The target was the regulatory protein RecX from Enterobacterales.

Target sequence: MPDATPPPRRNAYSRLLDKATRILAMRDHSEQELRRKLSAQPSFPGKPKSEEDPFTPEDIEKVIAWCYEHRWLDDEQFASRFIASRSRKGYGPQRIRQELQSKGVERATGETAMMNCEVDWQAMAREIAERKFGEPLPTEWKERAKVQRFLMYRGFFMEDIQYIYRNFAD

Starting binder sequence: SALAEFVAGRSGDVKDAARQVKKFAEIFHKRFPGASRERVRRATRNMARRKLAKELSEDEIDELADAVVDDVL

Co-folded model of the target and the binder:
């Protein structure tokens, strides 16, 4: 009876699926993060390498397709959660976009997730600055420059930073 | 079952996602039979949150994970 492509057991494909299952059980991953981990050479002390077939690119593609079929991979959802997590750690949208790109999230996917996110970047920039420099934020222009430089390093847009200063004294 | 009781009256989308979470837990348990109940539950809860964080509260996600693990283990 032809079942829709069940994975073979105990061959290279089955072992690769086990690896993917273990990886995804720990946390969400982008597709490219998973590909990189599945492509990595295993380095297990004491394990004989000659007893197992090597992973092929074709097996990796089958596992990736299988993960999509079971909805274990979703780069937009990954990006949405990554944005929420990194923003709470005080990183701005420019930095987060760079990090999503380094994780292999397609630019259009990352931009859609950023456009749809519920983060108020102006409020976040203020909150992170206050955590670093104290409440109230300094009003003297030299100290404001330090705040601006800090927020620029964190990846906030100048428009969002300037919104904070719109409400400073003067 | 506890899972059947949990999904009773919920939307079709929640029922579908719960089914996928159970399938994940079954695959995880089958492929790693030495994993403790706690490890299976943790993996199950992580998957449940990924699928249903917008539809379910954190308490409901915990309840779903417990119900799935009870069915699978």
């Amino acid at each position: 009876m032809p079942d829709a492509t069940p994975p073979p057991r105990r061959n290279a494909y089955s072992r690769l699926l086990d690896k993917a299952t273990r990886i995804l059980a720990m946390r969400d991953h982008s597709e490219q993060e998973l590909r990189r981990k599945l492509s990595a050479q295993p380095s297990f002390p004491g394990k004989p390498k000659s007893e197992e077939d090597p992973f092929t690119p074709e097996d990796i593609e089958k596992v990736i397709a299988w993960c999509y079929e079971h909805r274990w991979l979703d780069d937009e959802q990954f990006a949405s959660r990554f944005i929420a997590s990194r923003s709470r750690k005080g990183y701005g949208p420019q930095r987060i976009r760079q990090e999503l790109q380094s994780k292999g999230v397609e630019r259009a996917t990352g931009e859609t997730a950023m456009m749809n996110c519920e983060v108020d970047w102006q409020a976040m920039a203020r909150e992170i600055a206050e955590r670093k420099f104290g409440e109230p934020l300094p009003t003297e222009w030299k100290e404001r420059a330090k705040v601006q430089r800090f927020l620029m390093y964190r990846g906030f847009f100048m428009e969002d930073i300037q919104y904070i200063y719109r409400n400073f004294a003067d | 079952s506890a899972l059947a009781e949990f999904v009773a009256g919920r939307s079709g989308d929640v029922k579908d996602a719960a089914r996928q979470v159970k399938k994940f837990a079954e695959i995880f348990h089958k492929r790693f039979p030495g994993a403790s109940r706690e490890r299976v539950r943790r993996a199950t809860r992580n998957m449940a949150r990924r699928k249903l964080a917008k539809e379910l509260s954190e308490d409901e996600i915990d309840e779903l994970a417990d119900a799935v693990v009870d069915d699978v283990l």

All structures were predicted, and every binding outcome was inferred from them rather than measured.

## Mutant 1: N46E+K51W

N46E+K51W came out far behind the starting design in the prediction. Both positions lay in binder helix 3, where N46 had hydrogen-bonded to the backbone of target A25, and K51 to that of target H70 and R71. The mutant could not be placed reliably on RecX. Glutamate cannot donate a hydrogen bond and tryptophan lacks lysine's flexible reach, so either mutation may have broken these links.

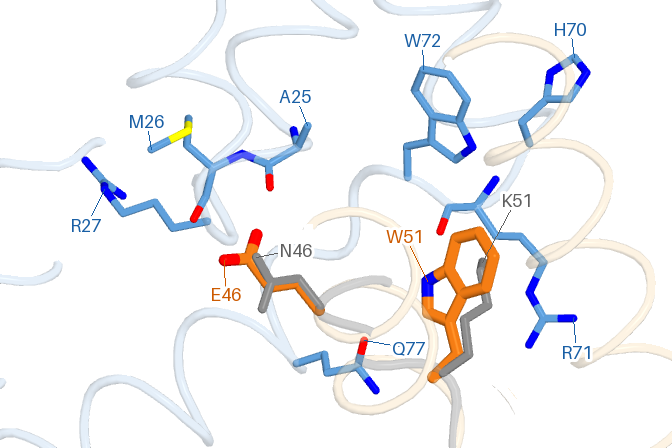
K51W+N46E overlaid on the earlier pose near target A25, H70 and R71, with old side chains gray, new ones orange and target residues blue. Each close-up shows one of several predicted models, with close polar atoms joined by dashes; some don't hold up in repeat predictions, and the text doesn't count them.

## Mutant 2: F28V+R50I

F28V+R50I ranked far lower than the starting design. F28, in binder helix 2, had rested against target A25. R50, in helix 3, had hydrogen-bonded to the backbone of target L24 and R27 while lying against R27, D28 and R81. No dependable complex emerged. Valine probably fell short of A25, and the isoleucine side chain cannot form hydrogen bonds, but their effects were not separable here.

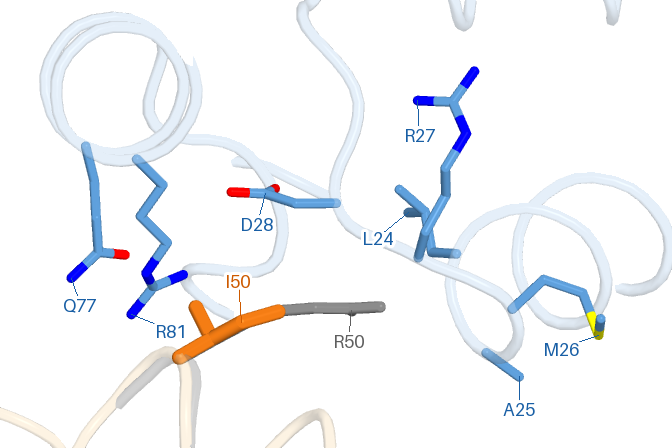
R50I overlaid on the earlier pose beside target L24, R27, D28 and R81.

## Mutant 3: F28I

F28I alone was a much poorer predicted binder than the starting design, and its placement was uncertain. Isoleucine kept the position hydrophobic but replaced a flat ring with a shorter, branched chain. Because target A25 offers only a methyl group, the binder may need a large side chain to reach and cover it.

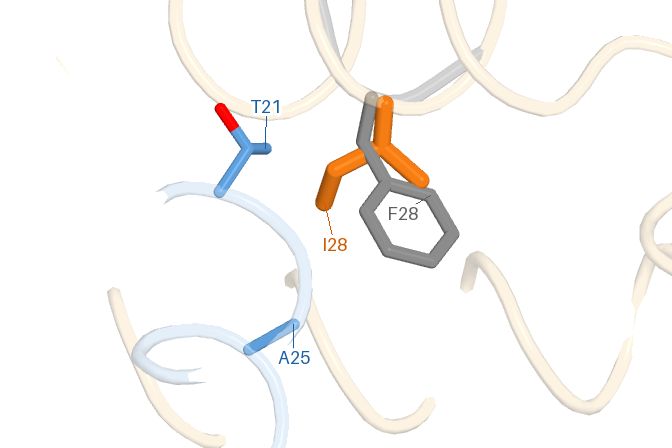
F28I superimposed on the earlier pose, with target T21 and A25.

## Mutant 4: F32I+R50H

F32I+R50H ranked lower than the starting design. F32, in the binder loop after helix 2, had lain across target D18, T21 and R22, whose side-chain carbons can support an aromatic ring. The new contacts were too uncertain to interpret. Isoleucine may have covered that helical surface less well, and histidine may have been too short for the backbone bonds of binder R50.

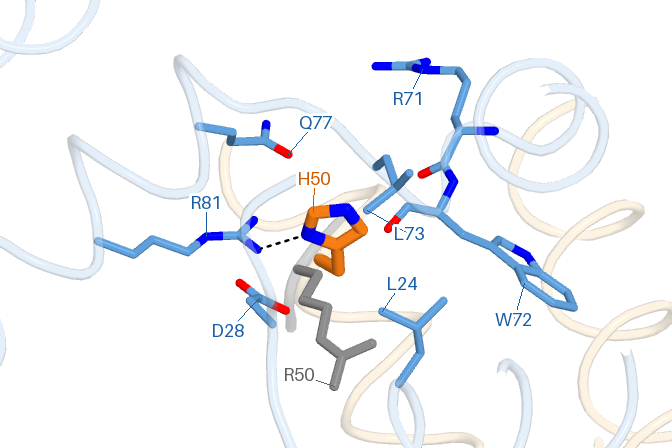
R50H with target L24, D28, Q77 and R81.

## Mutant 5: F28L

With F28L, the binder fell far behind the starting design in the prediction. No well-defined arrangement replaced the original contact with target A25. Leucine suits helices better than isoleucine does, yet both fared badly, suggesting that the size and flat shape of phenylalanine mattered more than helix preference or hydrophobicity alone.

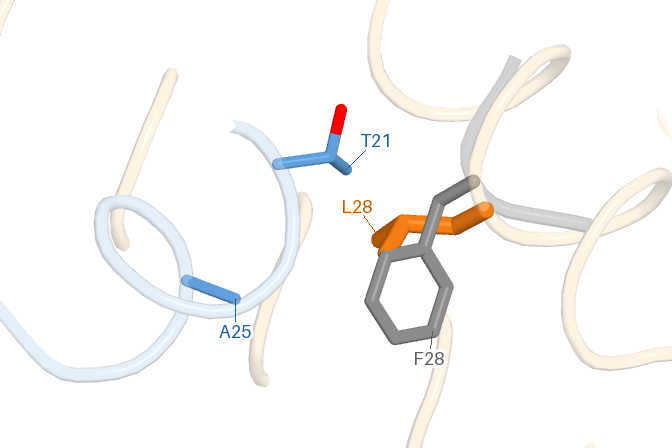
F28L beside target T21 and A25.

## Mutant 6: Q20N

Q20N gave a far poorer predicted binder than the starting design. Q20, in binder helix 2, had leaned against target R71, whereas the mutant had no reliable position on RecX. Asparagine retains the amide but is one methylene shorter and less favorable in helices, so lost reach or a less stable helix could have been responsible.

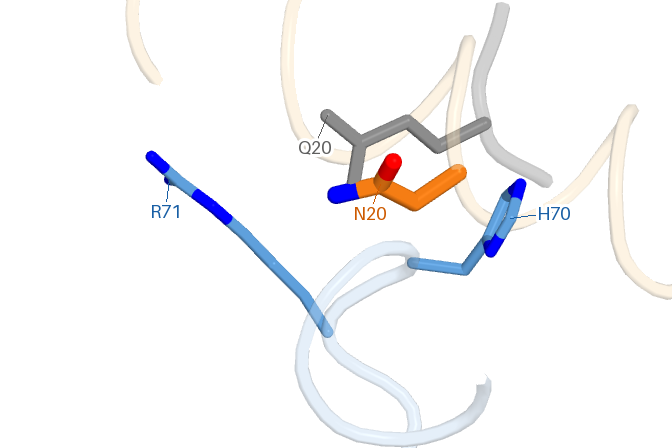
Q20N near target H70 and R71.

## Mutant 7: R31V+R49Y

R31V+R49Y ranked much lower than the starting design. R31, in binder helix 2, had formed a salt bridge with target D18, hydrogen-bonded to the side chain and backbone of S14, and pressed against L17. Binder R49, in helix 3, had only grazed target R81. The mutant complex was uncertain. Valine can supply none of the polar interactions of R31, making it the likelier cause, although neither mutation was tested alone.

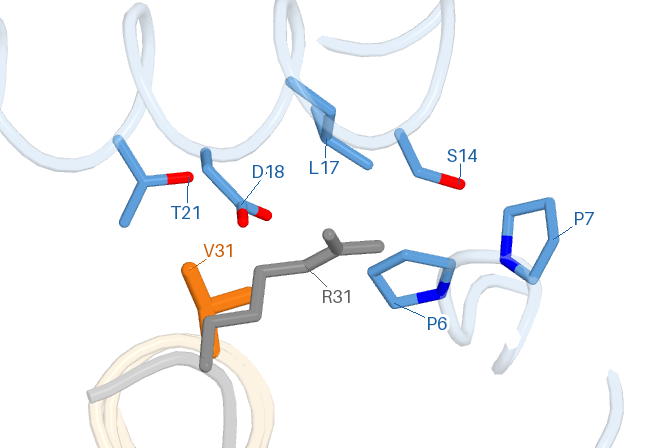
R31V with target S14, L17, D18 and T21.

## Mutant 8: R31Q+F32I

The prediction put R31Q+F32I far behind the starting design. These neighboring binder residues had together covered the target helix from S14 to R22, and no trustworthy placement was found without them. Glutamine can hydrogen-bond but has no charge to pair with target D18, while isoleucine lacks the broad face of phenylalanine. Either loss could have contributed.

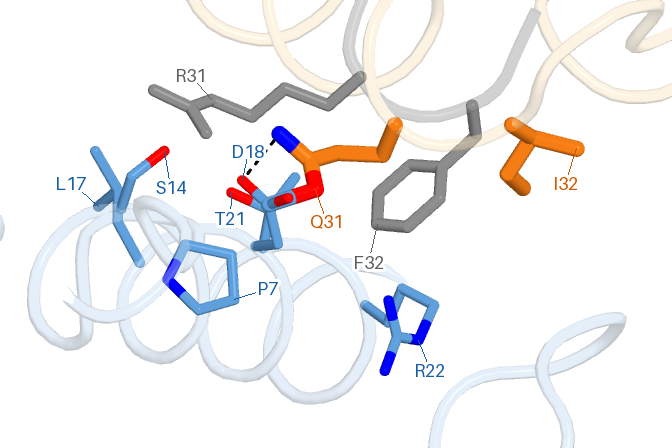
R31Q+F32I beside target S14, D18, T21 and R22.

## Mutant 9: A8E+V40L

A8E+V40L ranked higher than the starting design and became the best design so far, with both mutations carried forward. Neither binder position, 8 in a loop or 40 in helix 3, made a consistent target contact before or after. Elsewhere, binder D16 gained a salt bridge with target R71, while binder R50 retained only its contact with target D28. Better internal packing from leucine or the added negative charge may have helped indirectly, but the contacts did not establish a cause.

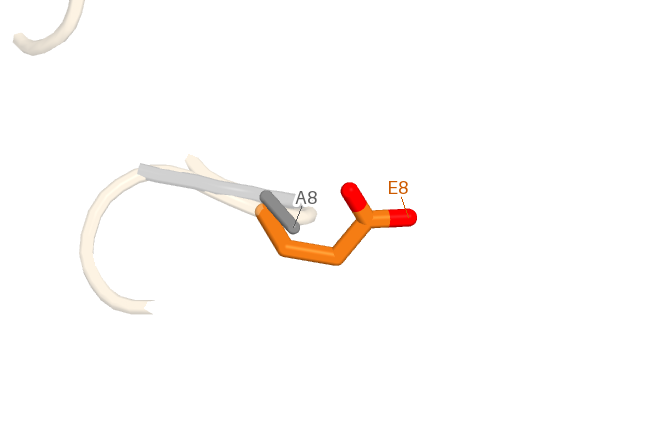
A8E, with the old binder overlaid on the new pose and no target residue near enough to draw.

## Mutant 10: F24Y+R49Y

F24Y+R49Y was a much poorer predicted binder than the best design so far. F24, in binder helix 2, had nestled against target A25 and W72, and binder R49 had sat near the similarly charged target R81. The mutant could not be positioned with confidence. A tyrosine hydroxyl may have been costly to bury in the nonpolar patch, though R49Y could also have been responsible.

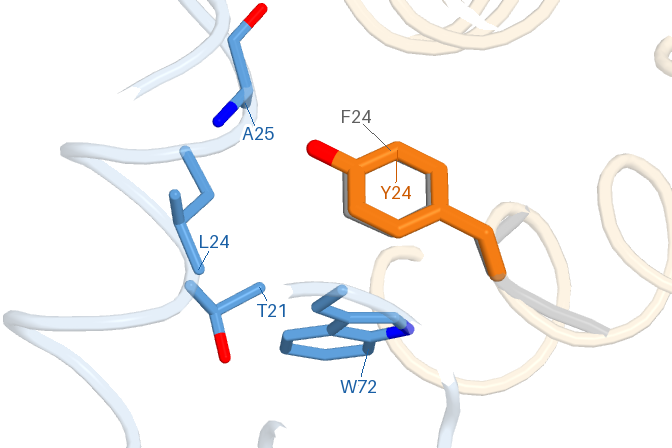
F24Y laid over the earlier pose, with target T21, L24, A25 and W72.

## Mutant 11: F32L+R50N

F32L+R50N came out far behind the best design so far in the prediction. Where binder F32 had spanned target D18, T21 and R22, leucine touched only R22. Binder N50 kept the contact with target D28 and added a hydrogen bond to R81, and binder F28 gained contact with target T21. These additions apparently did not offset the loss of the ring, the arginine or both.

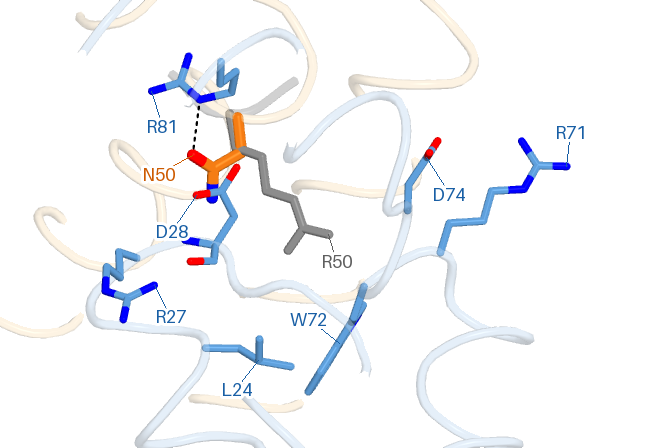
R50N among target L24, R27, D28 and R81.

## Mutant 12: R49W+R50K

R49W+R50K ranked far lower than the best design so far. Binder R49 had been close to target R81, and binder R50 had lain against target D28, but the positions of their replacements were unreliable. Any relief of repulsion from R81 was seemingly outweighed by the bulk of tryptophan, the change to lysine or the two together.

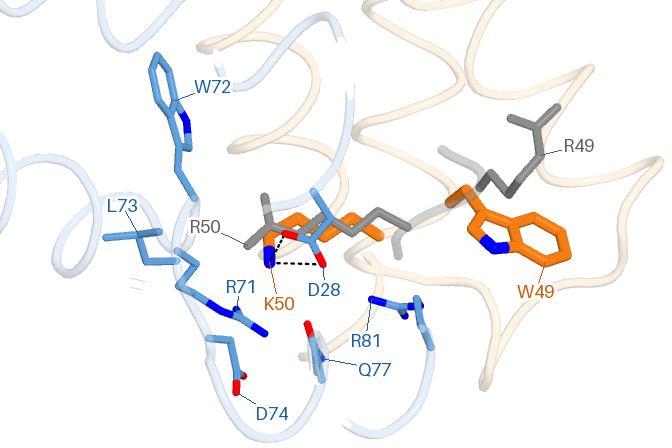
R49W+R50K with target D28, Q77 and R81.

## Mutant 13: R49P

R49P yielded a far poorer predicted binder than the best design so far, with no well-defined complex. The original arginine had merely been near target R81, so lost contacts did not explain the result. Proline lacks a backbone amide hydrogen and probably distorted binder helix 3 immediately beside R50 and K51.

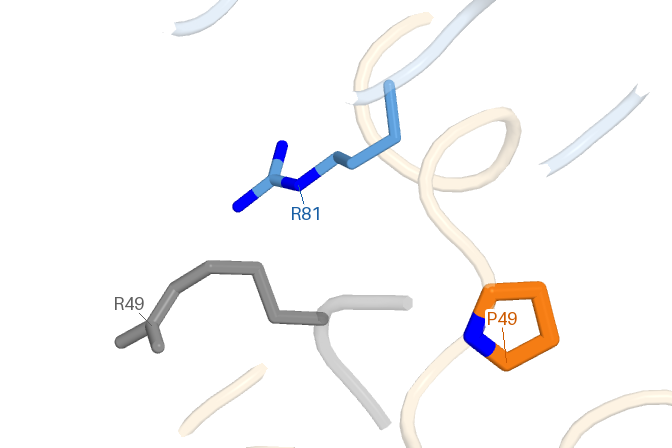
R49P superimposed on the earlier pose near target R81.

## Mutant 14: R50K

On its own, R50K ranked much lower than the best design so far. The binder arginine had rested against target D28, whereas the lysine mutant found no dependable placement. Positive charge was preserved, which suggested that this target loop favored the length and flat, hydrogen-bonding guanidinium group of arginine. This mutation alone could have accounted for the outcome of mutant 12.

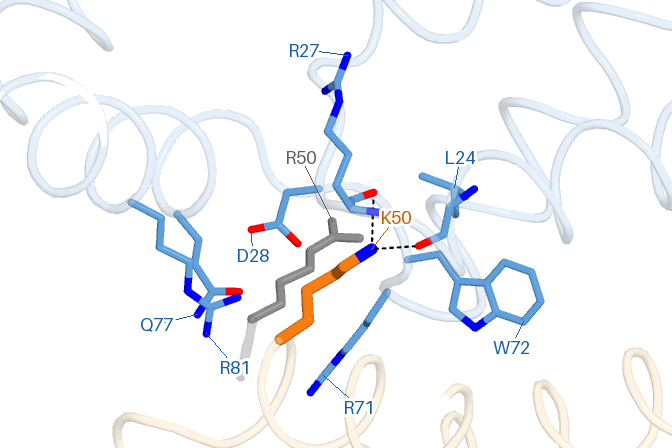
R50K beside target L24, R27, D28 and R81.

## Mutant 15: R31N

R31N fell far behind the best design so far in the prediction. Binder R31 had still engaged target S14, L17 and D18, but the contacts of asparagine could not be assigned. Being short and neutral, it could not preserve the salt bridge and probably could not reach S14. This single mutation supported the role of R31 suggested by mutants 7 and 8.

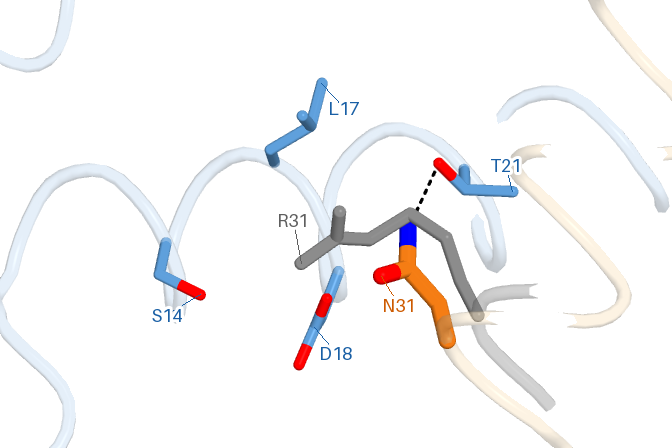
R31N near target S14, L17, D18 and T21.

## Mutant 16: K23E

K23E was a far better predicted binder than the best design so far and was carried forward. K23, in binder helix 2, had only brushed target H70, and glutamate made no persistent target contact, so local contacts did not explain the gain. Reversing the charge may have suited the neighborhood of the positive target R71. In this model, binder R50 again hydrogen-bonded to the backbone of target L24 and R27.

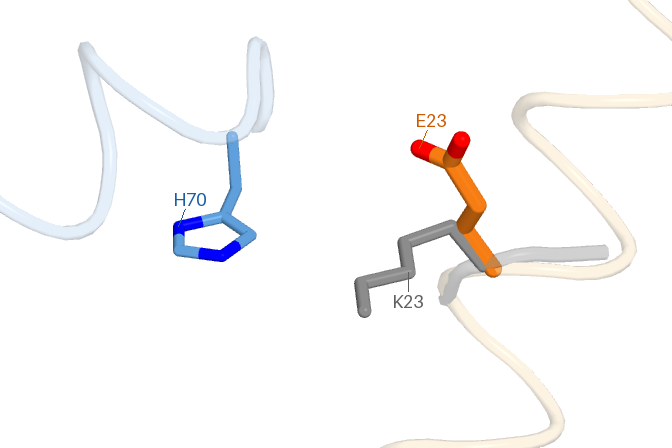
K23E with target H70.

## Mutant 17: Q20Y+R50D

Q20Y+R50D ranked far lower than the best design so far. Binder Q20 had by then made only glancing contact with target R71, whereas binder R50 had engaged target L24, R27, D28 and R81. The mutant's placement was uncertain. Aspartate probably lost the bonds to the target backbone and brought a negative charge near D28, although a contribution from tyrosine could not be excluded.

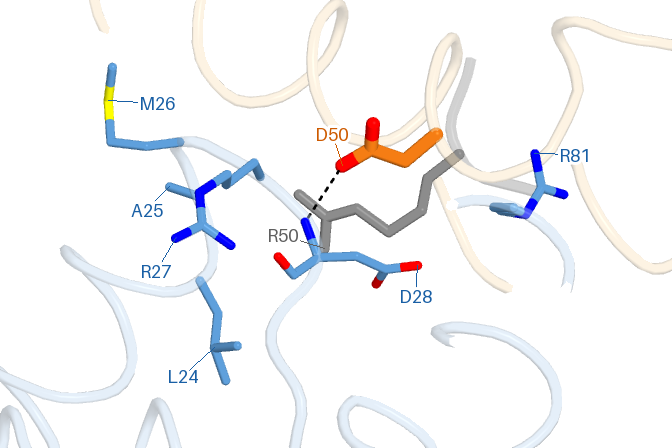
R50D overlaid on the earlier pose beside target L24, R27, D28 and R81.

## Final design and target preferences

The best design overall was mutant 16, which carried A8E+K23E+V40L and came out far ahead of the starting design, with a confidently predicted interface.

Final binder sequence: SALAEFVEGRSGDVKDAARQVKEFAEIFHKRFPGASRERLRRATRNMARRKLAKELSEDEIDELADAVVDDVL

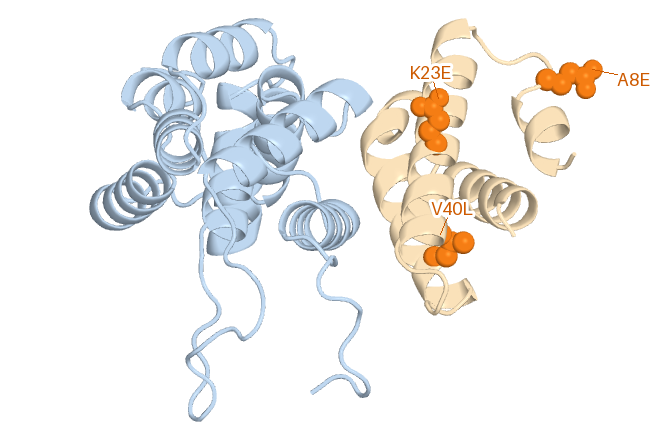
The final complex, with RecX pale blue, the binder pale orange and side chains that differ from the start shown as orange spheres.

The predictions favored a binder with a hydrophobic center flanked by arginines. Binder F24, I27 and F28 together covered target A25, W66 and W72, while binder F32 lay across target D18, T21 and R22. The preference for phenylalanine was clearest at position 28, since F24 and F32 were changed only in double mutants and I27 was never varied. Arginine was favored at binder position 31, facing target S14 and D18, and at position 50, facing target L24, R27 and D28, where even lysine was a poor substitute.

Around these residues, the models placed hydrogen-bond donors, binder N46 and K51, against the target backbone, and the acidic binder D16 against target R71. They also favored glutamate over lysine at binder position 23 and the A8E+V40L pair, all without steady target contact. They disfavored smaller aliphatic residues in place of the interface rings, shorter side chains at binder positions 20, 31 and 50, and proline at position 49 in helix 3.